# Reviewing mutations in a minibinder against a Microbacteriaceae SDR oxidoreductase

The target is an SDR family NAD(P)-dependent oxidoreductase from Microbacteriaceae.

Target sequence: MPEGDENIRTAVVTGGGRGIGAAAVRRLVRAGWTVTAVVRDPARASEVLADVEGVTIMRGDLHDAGELEEVARTFDGRALDLLVANAARFAPWDQTASTADLEDVLDSFEVNVLGTWRTLQAFLPALRRAKDAQVIVVGSGAGSHSDPRFGITSSPGAAGYAVSKAAVHALVRKAATELAPEGIEVYGVDPGLTATSPDMEQMGARPPAVGAESVLWPALLPGSVDPGTLTRDGRELGW

Starting binder: HRRMSPRFREILEKVRSILRQIKENNNSPAPKEELKAFMESLSDSDLFNLFMFYFQVAEDEDFDGSEDSWDEAIERYDR

The predicted pose of the binder on its target:
């Protein structure tokens, strides 16, 4: 093991091989972080991140606690300064409370709620070894009662996704409350309406880099937002 | 088996058509201006549904924006 690397900040980004996650990985590497991207498809993620040096790409499906534990074991005896729990699953856009296929809803909960929870649990020993560890959980305005345009009451669609993200926001509150005495900060962040393709940017969604700045705000600007809140672009959105 | 509403289908086909024109007419401002105007005409609910549909298809690694991939995506979600 190289000596003298104890000041290098380390991060794990789940869902780091595409979209906002890949943009977050790029942003952290540019800022000098050592980053592990946890992805379902390492080969595809390697293509997306081919131009990024200093990223480790590892397989981790949020359905599979064993795969998450394998990644966490690469941190045995080492500290993790930042966990970005970004991986998520969208539910079908047109499913409402009355029409949803509950197998789709169950999968949304398995990935978004339990997957986030498993991720936190898997990396918690490494987070506890860091001096000032942070956990950033990617939420969504769609799961918020406070987003006036795209909030949980703004449209009946994507109901399984929206409800799963509301549950994730509650998990952020529970984890932030529990871990604050240990010096571990937990944040909920909404990337805003962020493009995952050039077509979406043409349609008016904001660039991936902008969404990634929102996601990483607590890590890039320490002290600028309160733990246990949901924020967008450094401003509280509400639950 | 559910079916896409006729209104939402019309929105998707309109966006798809304008996006195709943008790709076919690189550097022409008219199709980009048309897309901006069309998107601004949508209600927040239609806009939410449109982006949620697009996020859903973006999770499909086979979606590449080609006409065939659009046909497959629409067929899957209109089923």
């Amino acid at each position: 093991m190289p000596e003298g690397d104890e000041n290098i900040r380390t991060a794990v980004v789940t869902g780091g091989g595409r979209g906002i996650g890949a943009a977050a990985v790029r942003r952290l590497v540019r800022a000098g972080w050592t980053v592990t991207a946890v992805v379902r498809d390492p080969a595809r993620a390697s293509e997306v991140l081919a131009d990024v040096e200093g990223v480790t790409i590892m397989r981790g499906d949020l359905h599979d606690a064993g795969e998450l534990e394998e990644v966490a074991r690469t941190f045995d005896g080492r500290a993790l300064d930042l966990l970005v729990a970004n991986a998520a699953r969208f539910a079908p856009w047109d499913q409402t409370a009355s029409t949803a296929d509950l197998e789709d809803v169950l999968d949304s909960f398995e990935v978004n709620v339990l997957g986030t929870w498993r991720t936190l649990q898997a990396f918690l020993p490494a987070l506890r070894r860091a001096k000032d560890a942070q956990v950033i959980v990617v939420g969504s305005g769609a799961g918020s009662h406070s987003d006036p345009r795209f909030g949980i009451t703004s449209s009946p669609g994507a109901a399984g996704y929206a409800v799963s993200k509301a549950a994730v926001h509650a998990l952020v509150r529970k984890a932030a409350t529990e871990l604050a005495p240990e010096g571990i900060e937990v944040y909920g962040v909404d990337p805003g309406l962020t493009a995952t393709s050039p077509d979406m940017e043409q349609m008016g969604a904001r660039p991936p880099a902008v969404g990634a700045e929102s996601v990483l705000w607590p890590a890039l600007l320490p002290g600028s937002v309160d733990p246990g809140t949901l924020t967008r672009d450094g401003r509280e959105l509400g639950w | 088996h559910r079916r896409m509403s006729p209104r939402f289908r019309e929105i998707l086909e309109k966006v798809r058509s304008i996006l195709r024109q943008i790709k076919e007419n690189n550097n022409s401002p008219a199709p980009k201006e048309e897309l901006k105007a069309f998107m601004e005409s949508l209600s927040d609910s239609d806009l939410f549904n449109l982006f949620m549909f697009y996020f859903q298809v973006a999770e499909d690694e086979d979606f590449d924006g080609s006409e065939d991939s659009w046909d497959e995506a629409i067929e899957r979600y209109d089923r």

Every structure and outcome here is a model prediction, not an experimental result.

## Leu35→Trp and Gln56→Arg

With Leu35→Trp and Gln56→Arg in the binder, the complex is predicted to be about as stable as before. Trp35, in helix 2, lies against the target's Gln202 and Met203, as leucine does. In helix 3, Arg56 keeps glutamine's contact with target Pro92, adding a hydrogen bond to the Phe90 backbone and a salt bridge to Asp104, though it approaches the like-charged Arg89. Binder Val15, Leu47 and Phe48 each lose a contact, so gains and losses may cancel. The starting design remains the current lead.

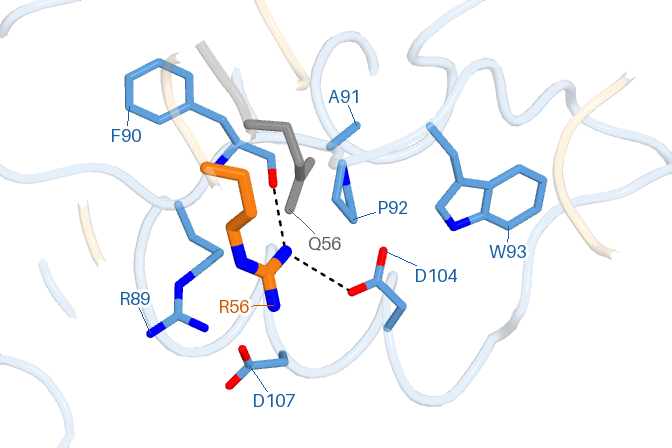
Gln56→Arg near target Arg89, Phe90, Pro92 and Asp104, with the old side chain gray, the new one orange and target residues blue. Here and below, any dashes link polar atoms that lie close in one sampled model; the discussion ignores those that don't recur across predictions.

## His1→Ser and Gln56→Arg

Under His1→Ser and Gln56→Arg, interaction with the target is predicted to be favoured. Neither histidine nor serine at the binder's tip makes a steady contact. Arg56 again reaches beyond target Pro92 to hydrogen-bond with the Phe90 backbone, and binder Ser45 gains a hydrogen bond to target Ser155. Arginine's reach is a plausible explanation, but neither mutation is tested alone. Both carry forward in the current lead.

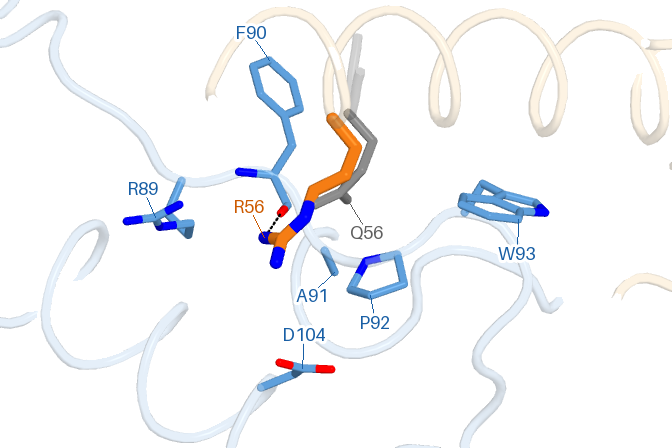
Gln56→Arg beside target Arg89, Phe90 and Pro92.

## Asp44→Asn

The candidate carrying Asp44→Asn roughly matches the current lead in predicted binding. This helix 3 residue still rests against target Arg149, but the neutral amide gives up the salt bridge. That charge pair appears to contribute little, and the lead keeps Asp44.

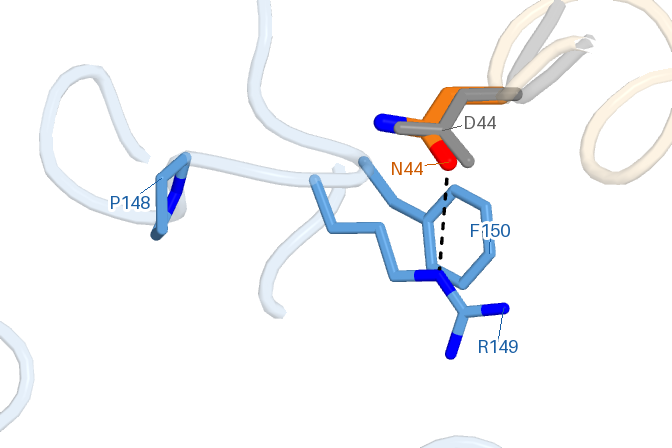
Asp44→Asn beside target Arg149 and Phe150.

## Phe51→Tyr

All told, the Phe51→Tyr candidate is expected to bind more weakly. Phe51, in helix 3, sits among the target's Leu193, Met200, Met203 and Ala205. Tyrosine adds a hydrogen bond to the Met203 backbone but loses Ala205. Fitting a hydroxyl into this nonpolar patch probably costs more than the bond returns, and Phe51 stays.

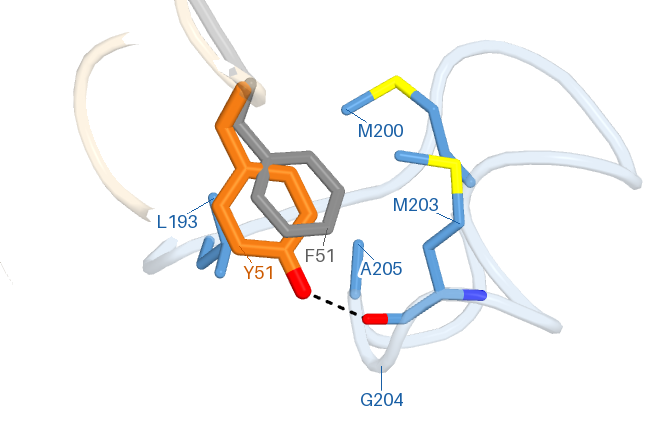
Phe51→Tyr among target Leu193, Met200, Met203 and Ala205.

## Asp44→Asn and Leu47→Ala

The bottom line on Asp44→Asn with Leu47→Ala is essentially unchanged predicted binding. The salt bridge to target Arg149 disappears again, while alanine, one turn along helix 3, still reaches target Phe150. Binder Phe51 loses touch with target Ala205, evidently at little cost here. Leucine's bulk seems dispensable, but neither mutation is adopted.

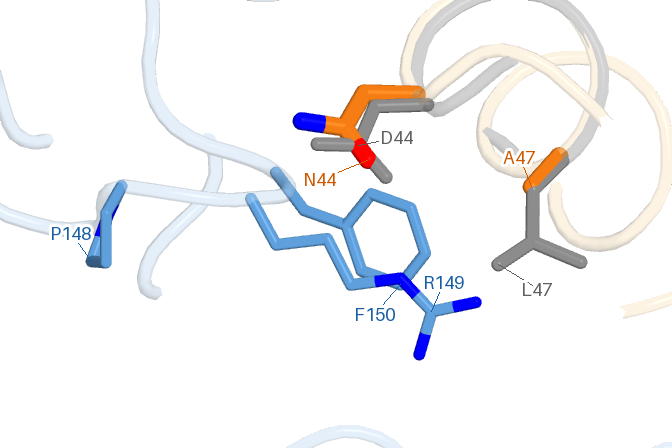
Asp44→Asn and Leu47→Ala facing target Arg149 and Phe150.

## Asp44→Pro and Phe55→Pro

Owing to Asp44→Pro and Phe55→Pro, the modelled complex weakens sharply. Pro44 only grazes target Arg149 and Phe150. Phe55 spans the target's Phe90, Leu193, Thr196 and Met200, of which proline retains just Phe90 and Met200. The salt bridge from binder Lys23 to target Asp199 also goes. Proline lacks a backbone hydrogen-bond donor, so it may distort helix 3 as well as removing aromatic packing. The two effects cannot be assigned to one mutation, and both are dropped.

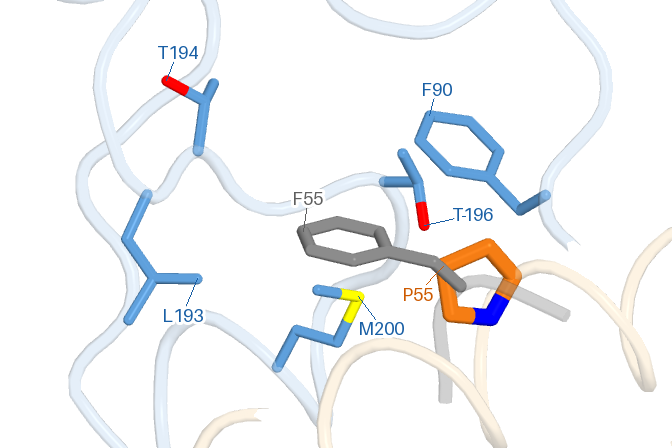
Phe55→Pro near target Phe90, Leu193, Thr196 and Met200.

## Phe8→Tyr

If the binder acquires Phe8→Tyr, the complex is predicted to be less stable. The helix 1 ring stays against target Trp93 and now touches Asp94, which also gains a salt bridge from binder Arg2. These added contacts do not explain the decline, though the hydroxyl may be awkward to accommodate. The lead retains Phe8.

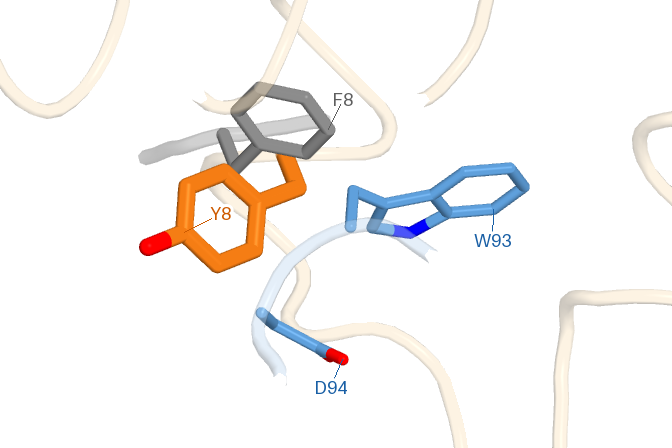
Phe8→Tyr beside target Trp93 and Asp94.

## Phe48→Met

Under Phe48→Met, the modelled interaction is disfavoured. From helix 3, phenylalanine contacts the target's Ala142, Phe150, Ser155, Gly157 and Ala158; methionine keeps only Phe150 and Gly157. The neighbouring hydrogen bond from binder Ser45 is lost too. A broad, rigid ring seems to fill this site better than a flexible chain, and Phe48 stays.

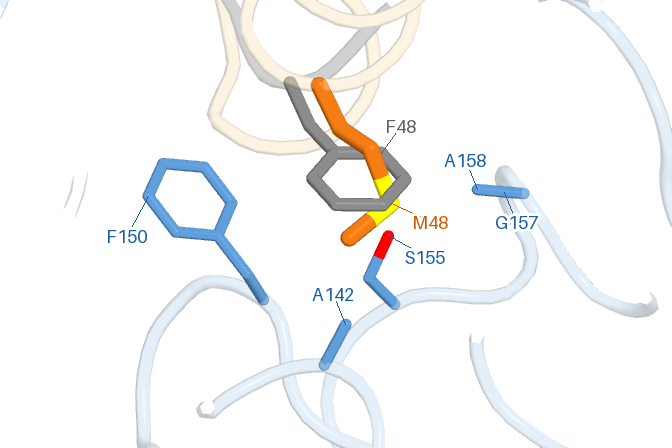
Phe48→Met among target Ala142, Phe150, Ser155, Gly157 and Ala158.

## Ser45→Ile

Carrying Ser45→Ile, the binder is about level with the current lead in predicted binding. Isoleucine cannot reproduce serine's hydrogen bond from helix 3 to target Ser155, and merely brushes Ser154 and Ser155. The bond appears expendable, perhaps because water can substitute for it. The lead is unchanged.

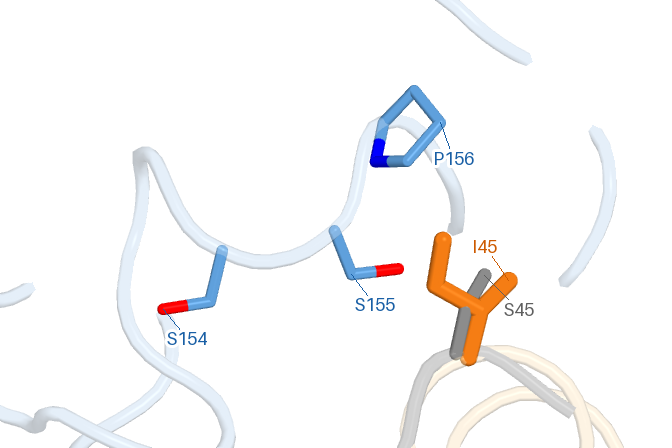
Ser45→Ile near target Ser154 and Ser155.

## Tyr54→Met

Overall, the Tyr54→Met candidate is predicted to bind more strongly. Tyrosine in helix 3 contacts the target's Asp199, Met200 and Met203, whereas methionine touches only the two methionines. A flexible, nonpolar chain may settle against them more comfortably than a bulky phenol. Elsewhere, binder Arg3 gains a salt bridge to target Asp104, though its link to the mutation is unclear. This candidate becomes the current lead.

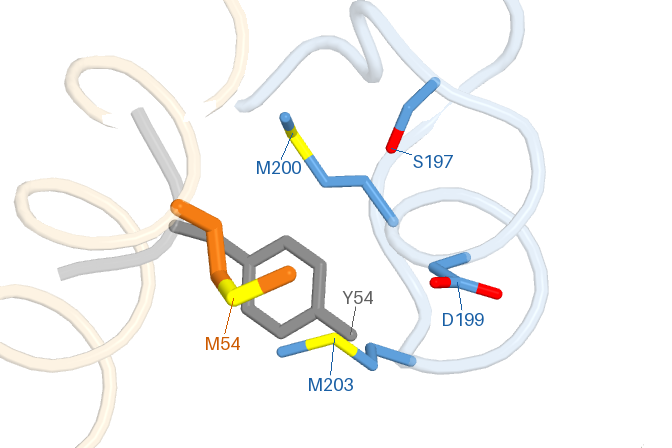
Tyr54→Met beside target Asp199, Met200 and Met203.

## Asn49→Glu

For Asn49→Glu, the verdict is poorer predicted binding. Asparagine in helix 3 lies against target Asp94, while glutamate contacts Trp93 instead, possibly repelled by the aspartate. Binder Arg3 also loses its packing on target Trp93 and its salt bridges to Asp101 and Asp104. The lead keeps Asn49.

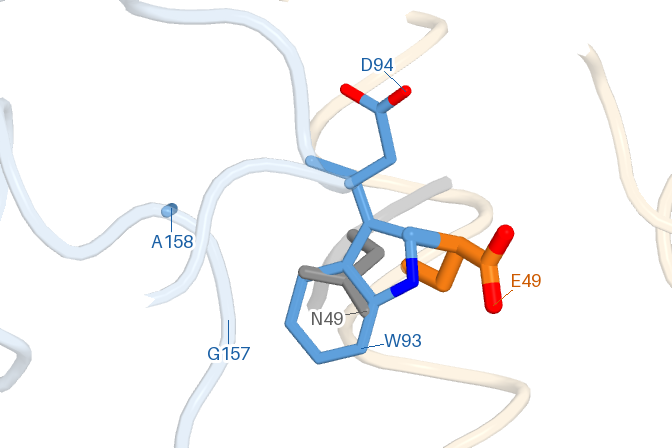
Asn49→Glu near target Trp93 and Asp94.

## Phe48→Leu and Glu59→Val

With Phe48→Leu and Glu59→Val, the complex is expected to weaken greatly. Leu48 keeps the target's Phe150 and Ala158 but trades Ala142 for Gly157. Val59, late in helix 3, still touches target Phe90 but lacks the backbone hydrogen bond that Glu59 makes to Arg18. The Arg3 contacts vanish, and new salt bridges from binder Arg56, Asp60 and Asp62 do not compensate. Either mutation could be responsible, and neither is kept.

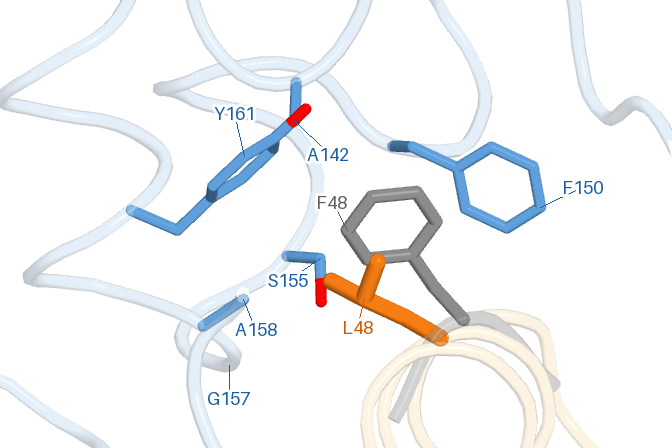
Phe48→Leu among target Ala142, Phe150, Gly157 and Ala158.

## Asn49→Ile and Asp60→Val

Assuming the binder takes on Asn49→Ile and Asp60→Val, the computed complex is less stable. Ile49 leaves target Asp94 for Trp93 and Gly157, and Arg3 again disengages. Position 60, in a loop, has no steady target contact with either side chain. Both replacements for Asn49 abandon Asp94, suggesting that a small polar amide suits this spot, although Val60 may share the blame. The lead stands.

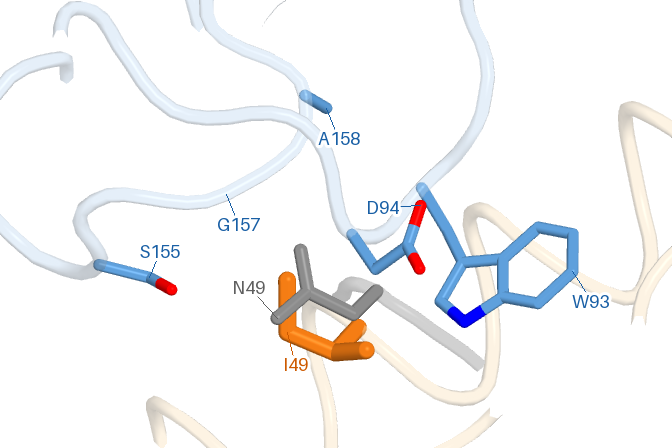
Asn49→Ile near target Trp93, Asp94 and Gly157.

## Leu35→Gln

Under Leu35→Gln, the interaction is predicted to be strongly disfavoured. Glutamine keeps contact with target Met203 and hydrogen-bonds to its backbone, but loses leucine's packing on Gln202. The Arg3 contacts are absent too. A polar amide is probably a poor substitute for leucine's fit against this methionine, and Leu35 stays.

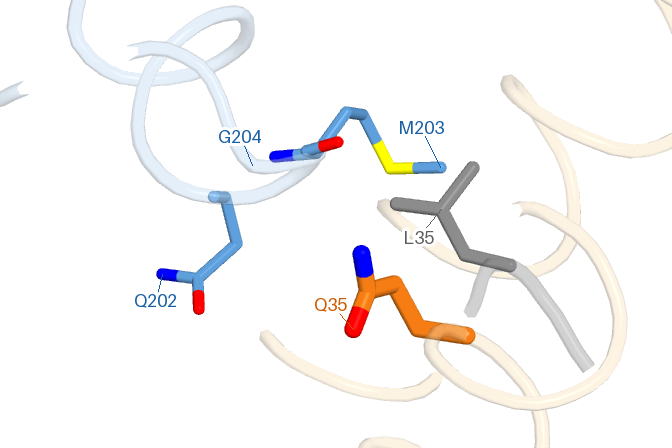
Leu35→Gln beside target Gln202 and Met203.

## Glu59→Phe

The Glu59→Phe candidate falls short of the current lead in predicted binding. Phenylalanine preserves the backbone hydrogen bond to target Arg18 and the contact with Phe90, and adds packing on Arg18, while binder Arg3 disengages. The local contacts offer no clear explanation, though a negative charge may suit the neighbourhood of target Arg18 and Arg89. Glu59 is retained.

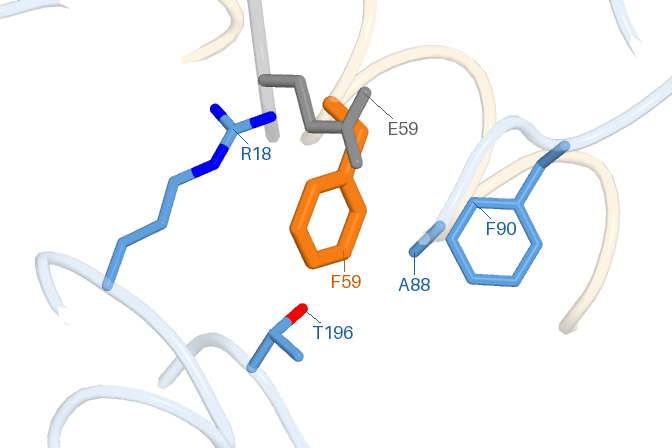
Glu59→Phe near target Arg18 and Phe90.

## Leu35→Phe

In sum, the Leu35→Phe candidate is expected to bind much more weakly. The ring touches the same target residues as leucine, Gln202 and Met203, so local contacts do not account for the drop. Size alone is an unconvincing cause, since the larger tryptophan is tolerated in an earlier background alongside Gln56→Arg. The Arg3 contacts disappear again, but they do so after mutations at widely separated sites, making them an uncertain explanation. The lead keeps leucine.

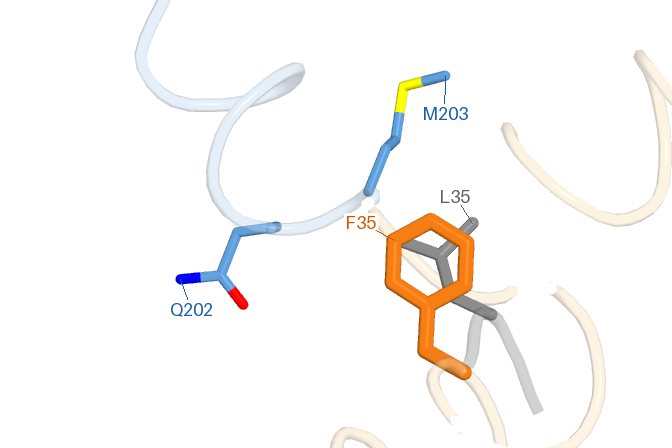
Leu35→Phe beside target Gln202 and Met203.

## Ile22→Met and Phe48→Leu

The result for Ile22→Met with Phe48→Leu is poorer predicted binding. Met22, in helix 1, contacts target Gln202 just as isoleucine does. Leu48 holds target Phe150 and Ala158 but misses Ala142, as every replacement for Phe48 does. Binder Glu59 gains a salt bridge to target Arg89, while Arg3 loses its contacts. The missing ring is a likely contributor, though leucine is never tested alone. Neither mutation carries forward.

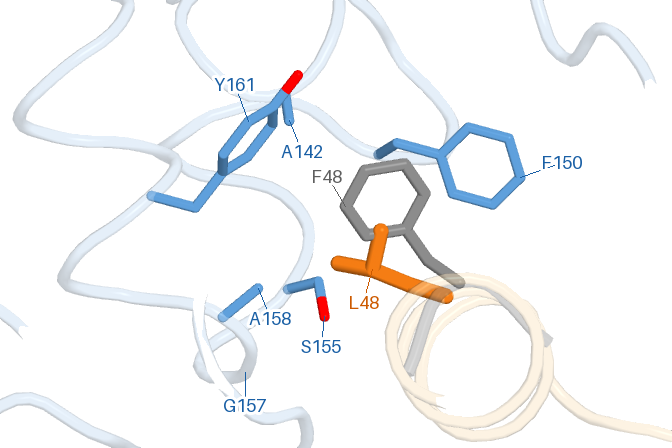
Phe48→Leu near target Ala142, Phe150 and Ala158.

## The resulting design and what this target wants

The best design combines His1→Ser, Gln56→Arg and Tyr54→Met. Its predicted binding is far better than the starting binder's, and its interface is modelled with confidence.

Final binder: SRRMSPRFREILEKVRSILRQIKENNNSPAPKEELKAFMESLSDSDLFNLFMFMFRVAEDEDFDGSEDSWDEAIERYDR

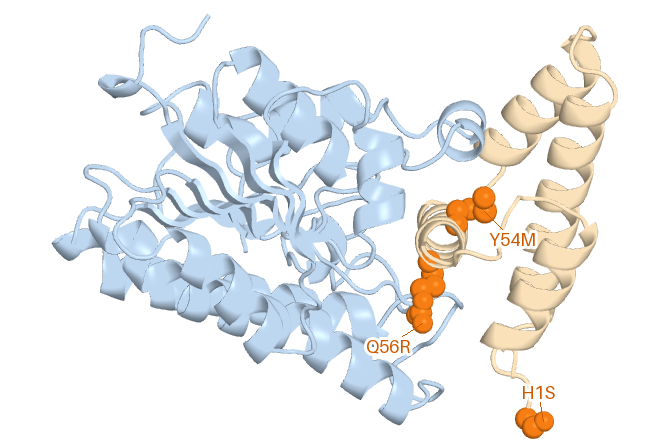
The whole final complex, with the target pale blue, the binder pale orange and side chains that differ from the start as orange spheres.

The predictions favour a largely nonpolar face on binder helix 3. They prefer phenylalanine at 48, against target Ala142, Phe150 and Ala158, and at 51, against Leu193, Met200, Met203 and Ala205. Methionine at 54 suits the target's two methionines. Phe55 and Met52 extend this face to target Phe90, though neither is varied alone. From the other helices, the models favour Leu35 against target Met203 and Phe8 against Trp93.

Around this core, the predictions support a small neutral amide at binder position 49, glutamate at 59 and, with less direct evidence, arginine at 56 reaching the target's Phe90 backbone. Positions 44, 45 and 47 appear more forgiving, tolerating asparagine, isoleucine and alanine respectively.

The models argue against hydroxyls on the rings at 8 and 51, nonaromatic replacements at 48, glutamine or phenylalanine at 35, a negative charge at 49, phenylalanine at 59 and the pair of prolines in helix 3. Across these candidates, an extra hydrogen bond or salt bridge is a poor guide to predicted binding when it comes at the expense of nonpolar fit.